Fitting a nanobody to a TfoX C-terminal domain

This site asks a binder to handle charge and grease at close quarters. The target, a TfoX C-terminal domain-containing protein from Actinomycetota, presents a helical surface where arginines, a glutamate and a glutamine lie among leucines, alanines and a tryptophan, with a proline-rich loop alongside. Covering the nonpolar parts means taking water away from polar neighbours, which then need new partners.

The target sequence is: MTAPDCAFGLTKLPNIGKQTAALLEAAGIATPAELRRVGSVDAAVRMAAVRPDDPPCRSMLSGLEGAIRGVRWHVIPQHQREALWREYQLRLAAQARQAGESPG

The starting binder is a nanobody of 118 residues: QVQLVESGGGLVQAGGSLRLSCAASRSTFSIGIMGWYRQAPGKQRELVADIFDDELAEYADSVKGRFTIARDNAKNTAYLQMNSLKPEDTAVYYCNAFLVGRGLRWLWGQGTQVTVSS

In silico complex, binder last:
């Protein structure tokens, strides 16, 4: 089953290229409407679960938010981009709970 | 392989100051949240302070106004300035950092003893 219309739809959004669209689809987000409903931080967390060794970076997270807003990511005020990045880090960090107590 | 190297602990009289440092050795990865936890004998480890890569800092109520956390992102190093130390601040202080990339995980330092005598 190919999903060319869904992938094509995502790549029409600002900041979203073919690789980002493919990662979104692998994370269960196939359309612009789904991305808007999920939100940038939740989308990035799902994408990180698909690709934990190369999770969404700061620029990719800002790009997702820009795609949702319909703007290029640098149009988003820096303090807002920083707040999104902090929220994302907190979500990833909570999920990455270490097994056992470090310092033994 | 990334490790956190802590320094700056020791023995100090009440009212004194110490500065802890924590450096991420051989790191080419993004270091997100950095911070310190402390653990006194027989007690649970507790958060002291953390700091995001944009330098926004948060503190435990017990240290607000006395401790200051800062970081130098070019060196992947965090600093904890501890002023007005009290005997109840005596603990092993552990630096931690959240590694973003190459497996999302927390890194912990080996711990440094801080002892505050009355």
């Amino acid at each position: 089953m190919t999903a060319p219309d869904c992938a094509f739809g995502l790549t029409k959004l600002p900041n979203i290229g073919k690789q980002t669209a493919a990662l979104l689809e692998a994370a269960g987000i196939a359309t612009p409407a789904e991305l808007r409903r999920v939100g940038s931080v939740d989308a990035a967390v799902r994408m990180a679960a698909v690709r934990p060794d190369d999770p969404p970076c700061r620029s990719m997270l800002s790009g997702l938010e820009g795609a949702i807003r319909g703007v290029r990511w640098h149009v988003i005020p820096q303090h807002q981009r920083e707040a999104l990045w902090r929220e994302y880090q907190l979500r990833l960090a909570a999920q990455a709970r270490q097994a056992g107590e470090s310092p033994g | 392989q990334v490790q956190l190297v802590e320094s700056g602990g020791g023995l100090v009289q009440a009212g004194g100051s110490l500065r802890l440092s924590c450096a991420a050795s051989r790191s080419t990865f993004s270091i997100g949240i950095m911070g310190w936890y402390r653990q006194a004998p027989g007690k649970q480890r507790e958060l002291v302070a953390d700091i995001f890569d944009d330098e926004l800092a948060e503190y435990a109520d017990s240290v607000k106004g006395r401790f200051t956390i800062a970081r130098d992102n070019a060196k992947n190093t965090a600093y904890l300035q501890m002023n007005s130390l009290k005997p109840e601040d005596t603990a092993v202080y552990y630096c931690n950092a959240f590694l973003v990339g190459r497996g999302l995980r927390w890194l912990w330092g080996q711990g440094t003893q801080v002892t505050v005598s009355s």

Every structure and binding effect here is computed by a prediction model, not measured. Residues are numbered sequentially along each chain, without an antibody scheme. Each variant is compared with the parent sequence, meaning the best design up to that point.

Does changing aspartate 53 to glycine affect how the nanobody binds? This aspartate sits in CDR2, the second binding loop, where it forms a salt bridge with the target's Arg58 and hydrogen bonds with its Trp85 and Gln89. It seems to: predicted binding weakens sharply, and the variant cannot be placed reliably on the target. Glycine has no side chain, so the likely cause is the loss of a carboxylate that ties those polar groups together.

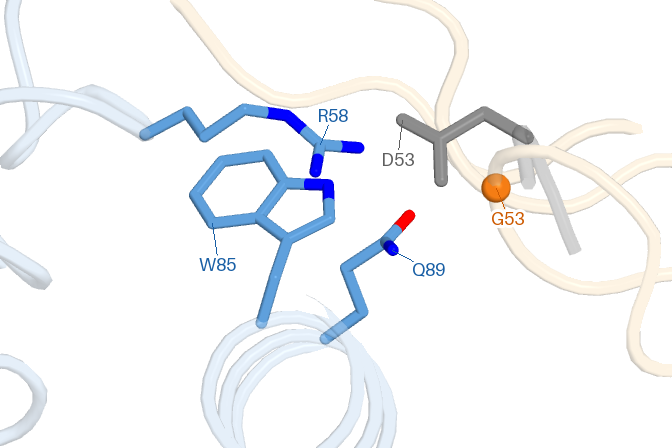
Aspartate 53 to glycine, laid onto the parent's pose, with the old residue in gray, the new one in orange and the target's Arg58, Trp85 and Gln89 in blue. Here and below, any dashes link polar atoms that lie close in one sampled model; the discussion ignores those that don't recur across predictions.

If we change phenylalanine 52 to glutamate, replacing a CDR2 ring that rests against the target's Arg86 and Leu90, does binding suffer? Yes, it is predicted to suffer badly, and no dependable binding pose emerges. An acid might pair with an arginine, but this spot probably needs a broad nonpolar face against both target side chains.

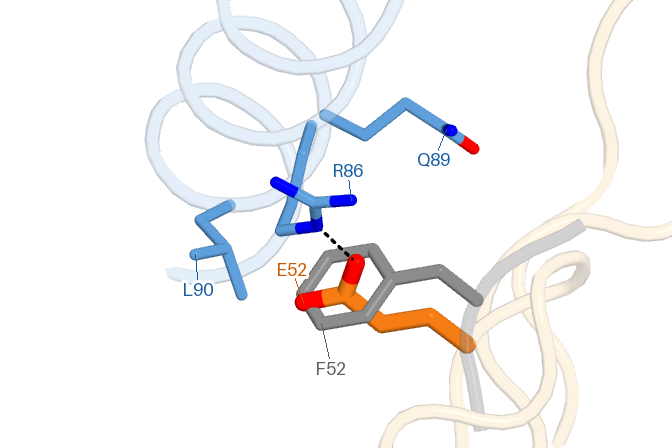
Phenylalanine 52 to glutamate, beside the target's Arg86, Gln89 and Leu90.

Is phenylalanine 52 to leucine a stronger binder, a weaker binder or no change? Here the ring touching the target's Arg86 and Leu90 gives way to a smaller nonpolar group. The prediction is a much weaker binder, with no convincing placement. Being hydrophobic is apparently not enough, and the ring's size or flatness may matter too.

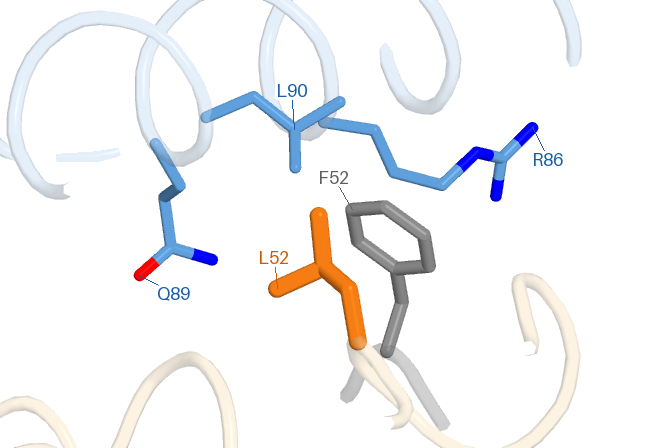
Phenylalanine 52 to leucine, beside the target's Arg86, Gln89 and Leu90.

Does leucine 56 to isoleucine, at another CDR2 position lying against the target's Arg86, affect binding? It doesn't appear to: the prediction is about the same, and the parent sequence stays. Isoleucine also touches Arg86, which suggests that this contact tolerates a shift in where the side chain branches.

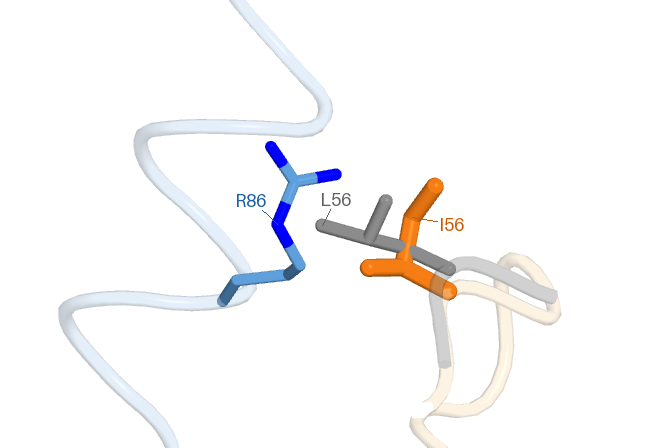
Leucine 56 to isoleucine, next to the target's Arg86.

Would binding suffer with phenylalanine 98 to glutamate? This ring belongs to CDR3, the third binding loop, and covers Leu92, Ala93 and Ala96 on the target's helix. Yes, modelled binding falls steeply, leaving no trustworthy pose to inspect. Burying a charge is costly, and these nonpolar side chains presumably offer nothing in return.

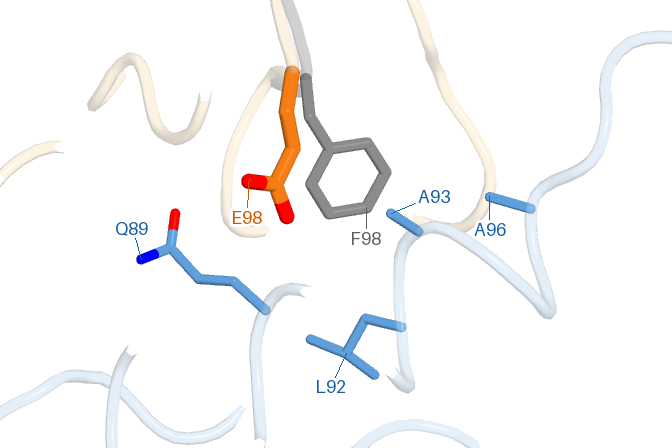
Phenylalanine 98 to glutamate, laid onto the parent's pose, with the target's Gln89, Leu92, Ala93 and Ala96.

Where does glycine 101 to tyrosine belong: stronger, weaker or unchanged? This CDR3 glycine only grazes Asp53 and Pro55 in the target's loop. It is a stronger binder in the prediction, and Tyr101 joins the parent sequence. The tyrosine brushes the target's Asp53, Asp54 and Pro55, while a backbone hydrogen bond between the binder's Arg102 and the target's Asp53 disappears. These contacts do not explain the gain, though replacing a flexible glycine may help settle the loop.

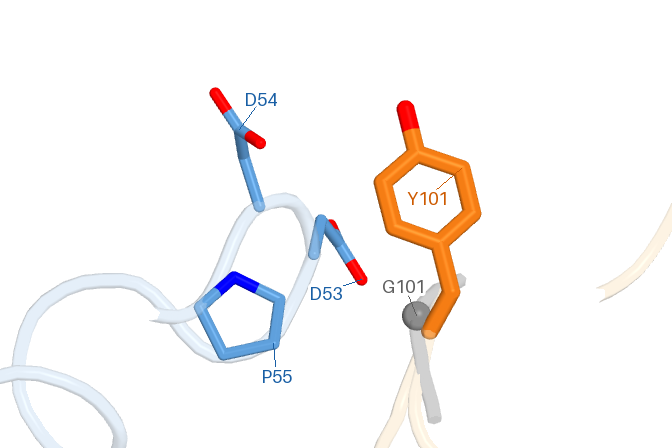
Glycine 101 to tyrosine, near the target's Asp53, Asp54 and Pro55.

Does phenylalanine 98 to tyrosine make a difference? In the current parent the ring contacts the target's Leu92 and Ala93, and the substitution adds a hydroxyl to its tip. It seems to: computed binding is far weaker, and the pose becomes uncertain. As with glutamate, a polar group may be unwelcome on this patch, and there may also be no room for the extra atom.

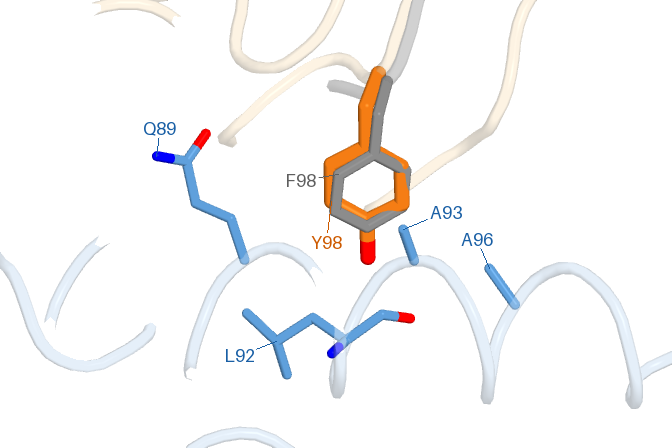
Phenylalanine 98 to tyrosine, laid onto the parent's pose, with the target's Gln89, Leu92, Ala93 and Ala96.

If we change valine 100 to isoleucine, lengthening a CDR3 side chain that leans on the target's Trp85, does binding suffer? No, it is actually predicted to improve, and Ile100 is carried forward with Tyr101. Isoleucine keeps the tryptophan contact and also reaches the target's Gln89. Its extra carbon probably fills a little space beside the residues that the binder's Asp53 holds by hydrogen bonds.

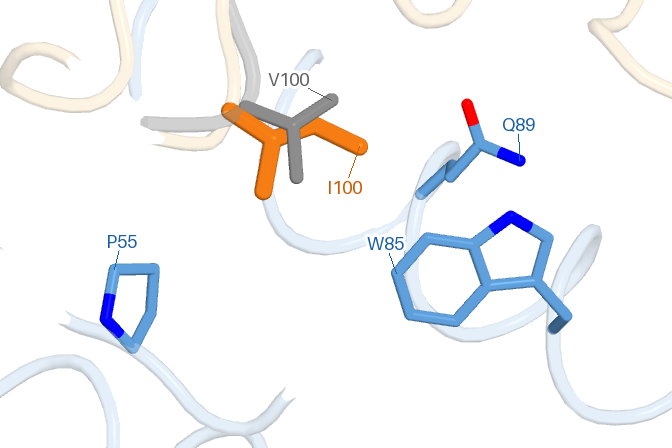
Valine 100 to isoleucine, with the target's Pro55, Trp85 and Gln89.

Stronger, weaker or the same: which describes glutamate 55 to serine, at a CDR2 position with no lasting target contact? Predicted binding is about the same, and the substitution is not kept. Serine does not engage the target consistently either, so the charge here seems to matter little.

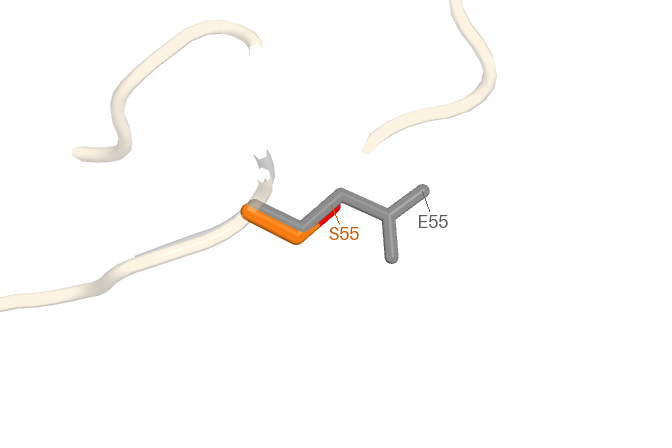
Glutamate 55 to serine, with no target residue close enough to draw.

Is binding affected by leucine 104 to serine? This CDR3 leucine nestles against Pro52 and Pro55 of the target's loop and Leu92 of its helix. Apparently so: modelled binding weakens. Serine only skims the target's Leu92 and Ala96. Elsewhere, the binder's Asp54 comes against the target's Glu82, and the binder's Ile33 stops packing against Gln89. A small polar side chain probably cannot span the nonpolar gap between loop and helix.

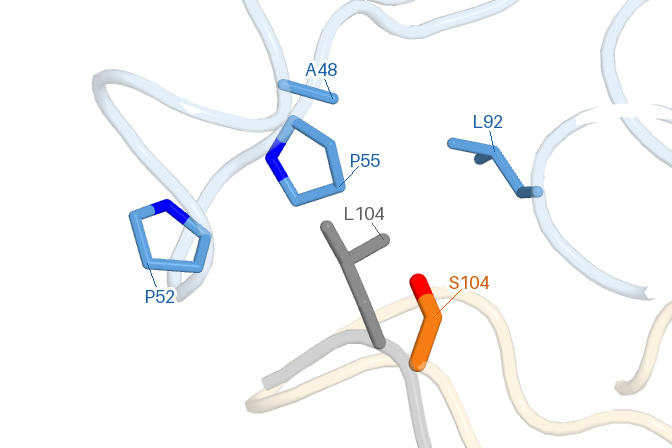
Leucine 104 to serine, with the target's Ala48, Pro52, Pro55 and Leu92.

With Tyr101 and Ile100 now in place, would phenylalanine 52 to leucine hurt binding? The ring still lies on the target's Arg86 and Leu90. Yes, binding is expected to suffer, though less severely than before. This time there is a pose to read, and leucine touches the same residues. The binder's Asn96 gains a hydrogen bond to the target's Arg97, while its Ile33 loses packing against the target's Gln89. Leucine seems to reach the ring's partners without fitting them as well.

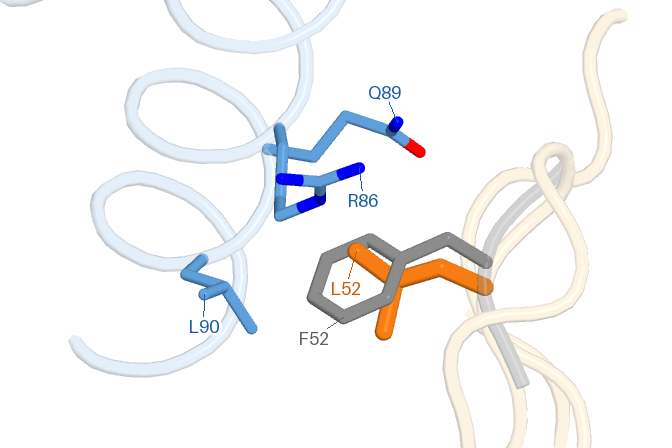
Phenylalanine 52 to leucine, shown with the target's Arg86, Gln89 and Leu90.

Does aspartate 54 to tryptophan give a stronger binder, a weaker one or neither? This CDR2 aspartate lies against the target's Arg86 and forms a salt bridge with it, but also sits near the like charge of the target's Glu82. The computed result is a far weaker binder. Tryptophan spreads over the target's Arg58, Glu82, Trp85 and Arg86. The binder's Glu58 now pairs with Arg86 and its Phe52 reaches Gln89, but its Leu56 leaves Arg86 and its Tyr101 leaves Pro55. The new contacts apparently cannot repay the loss of the original salt bridge and the disturbance to neighbours.

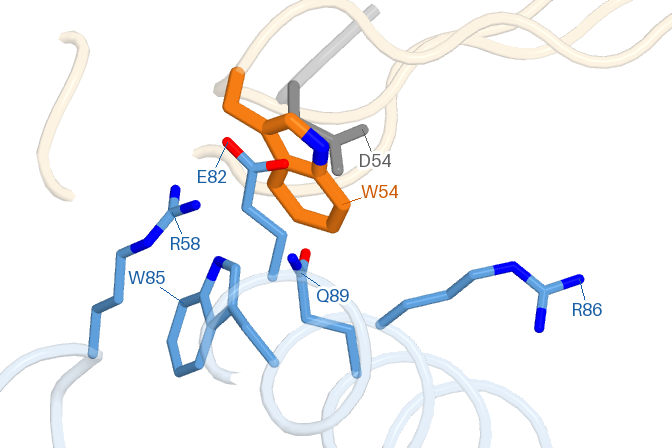
Aspartate 54 to tryptophan, among the target's Arg58, Glu82, Trp85, Arg86 and Gln89.

Does aspartate 54 to tyrosine alter binding? It puts a smaller, hydroxyl-bearing aromatic in place of the same acid beside the target's Glu82 and Arg86. It seems to: predicted binding drops heavily, with no reliable pose. Taken together, the aromatic substitutions suggest that a compact acid suits this spot despite the nearby glutamate.

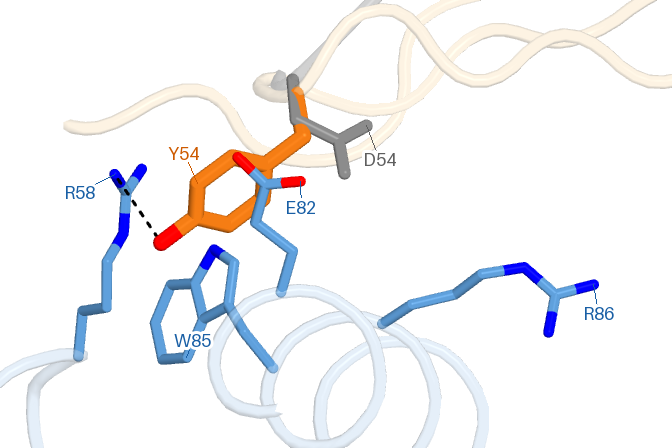
Aspartate 54 to tyrosine, among the target's Arg58, Glu82, Trp85 and Arg86.

Would binding suffer from glycine 32 to aspartate? This residue is in CDR1, the first binding loop, in faint contact with the target's Gln89. Yes, the predicted loss is large. The aspartate hydrogen bonds to Gln89, the binder's Phe52 meets that glutamine too, and its Ile100 reaches the target's Pro55 and Leu92. However, the binder's Asp53 loses its hydrogen bond to the target's Trp85. The added bulk and charge may upset a polar network worth more than the new contacts.

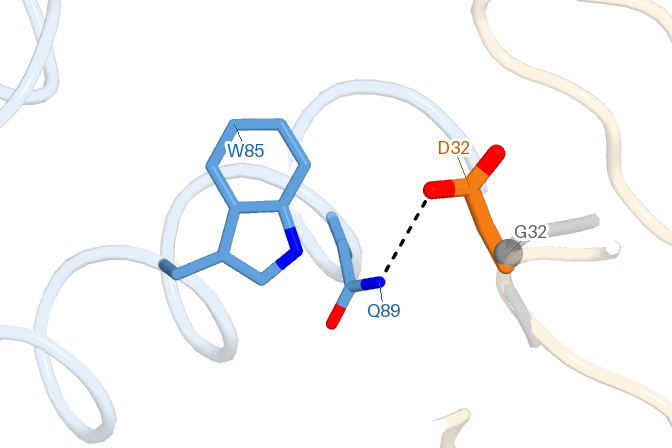
Glycine 32 to aspartate, near the target's Trp85 and Gln89.

How does phenylalanine 52 to glutamate sort in the current parent: stronger, weaker or no change? Once more it replaces the ring on the target's Arg86 and Leu90. The model gives a much weaker binder and cannot settle on a placement. The CDR3 substitutions do not appear to compensate for putting a charge at this packing position.

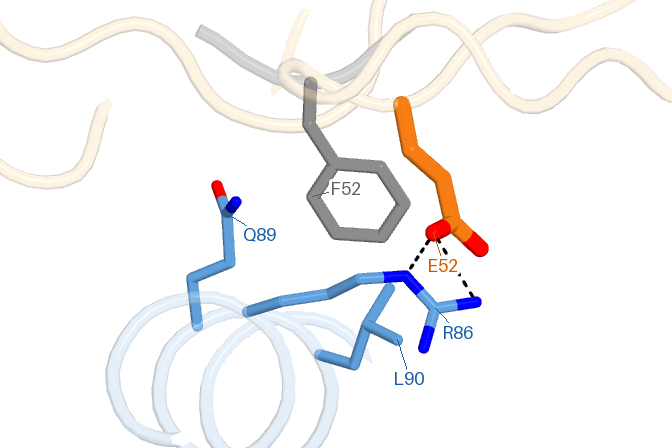
Phenylalanine 52 to glutamate, shown with the target's Arg86, Gln89 and Leu90.

Does arginine 102 to glycine affect binding? In the current parent this CDR3 arginine has no persistent contact with the target. It seems to: predicted binding improves, and Gly102 enters the parent sequence. Glycine finds no regular partner either, so contacts do not account for the result. It may let the loop turn more easily between the binder's Tyr101 and Leu104.

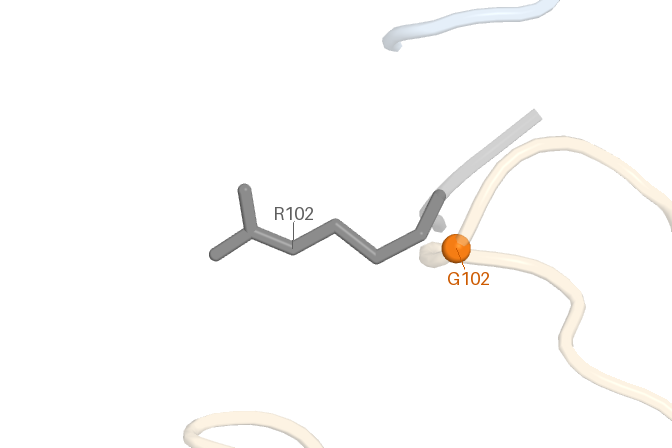
Arginine 102 to glycine, with no target residue near enough to show.

If we change leucine 104 to lysine, where it meets the target's Pro52, Pro55 and Leu92, does binding suffer? Yes, modelled binding is weaker, and leucine stays. Lysine keeps those contacts and adds a hydrogen bond to the backbone of the target's Ala48. That bond probably fails to cover the cost of bringing a charge into nonpolar surroundings, consistent with the serine result.

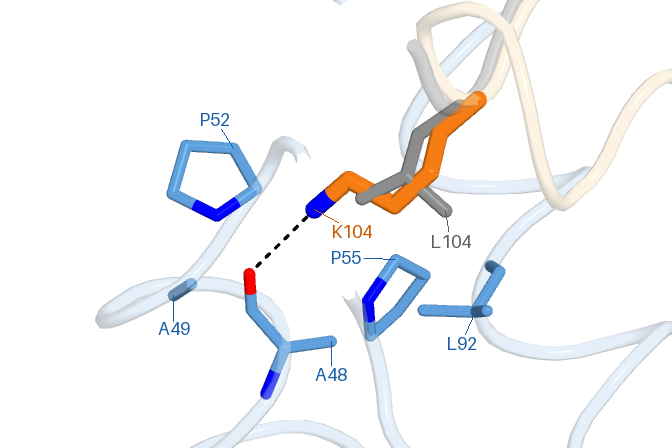
Leucine 104 to lysine, with the target's Ala48, Ala49, Pro52, Pro55 and Leu92.

The best design overall combines glycine 101 to tyrosine, valine 100 to isoleucine and arginine 102 to glycine, all in CDR3. It is predicted to bind far better than the starting nanobody, with moderate confidence in the modelled interface.

Its sequence is: QVQLVESGGGLVQAGGSLRLSCAASRSTFSIGIMGWYRQAPGKQRELVADIFDDELAEYADSVKGRFTIARDNAKNTAYLQMNSLKPEDTAVYYCNAFLIYGGLRWLWGQGTQVTVSS

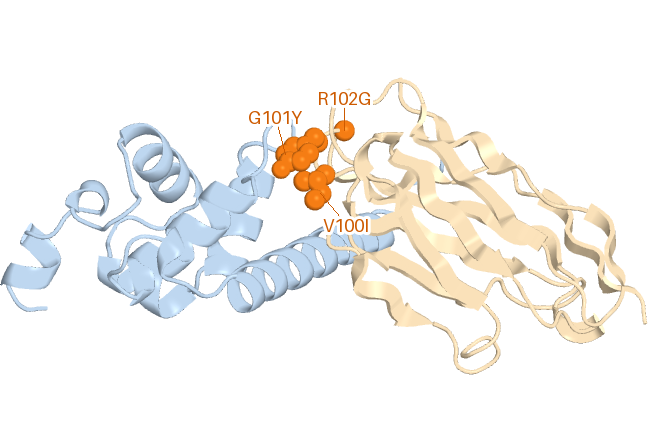
The whole final complex, with the target in pale blue, the binder in pale orange and the side chains that differ from the start as orange spheres.

For this target, the predictions favor small acids facing the arginines: the binder's Asp53 for the target's Arg58, Trp85 and Gln89, and its Asp54 for Arg86. Around them, they favor closely fitted nonpolar side chains. These are the binder's Phe52 on the target's Arg86 and Leu90, its Phe98 on Leu92 and Ala93, its Ile100 on Trp85 and Gln89, and its Leu104 between the prolines and Leu92. They also prefer the binder's Tyr101 beside the target's Pro55, followed by Gly102, for less clear reasons. Binder positions 55 and 56 tolerate the substitutions tried.

In the binder, the predictions argue against removing the acid at 53, putting aromatics at 54, adding an aspartate at 32, swapping the ring at 52 for leucine or glutamate, and introducing polar groups at 98 or 104. Several of those substitutions make new contacts and still weaken predicted binding, so any added contact has to be weighed against what it displaces.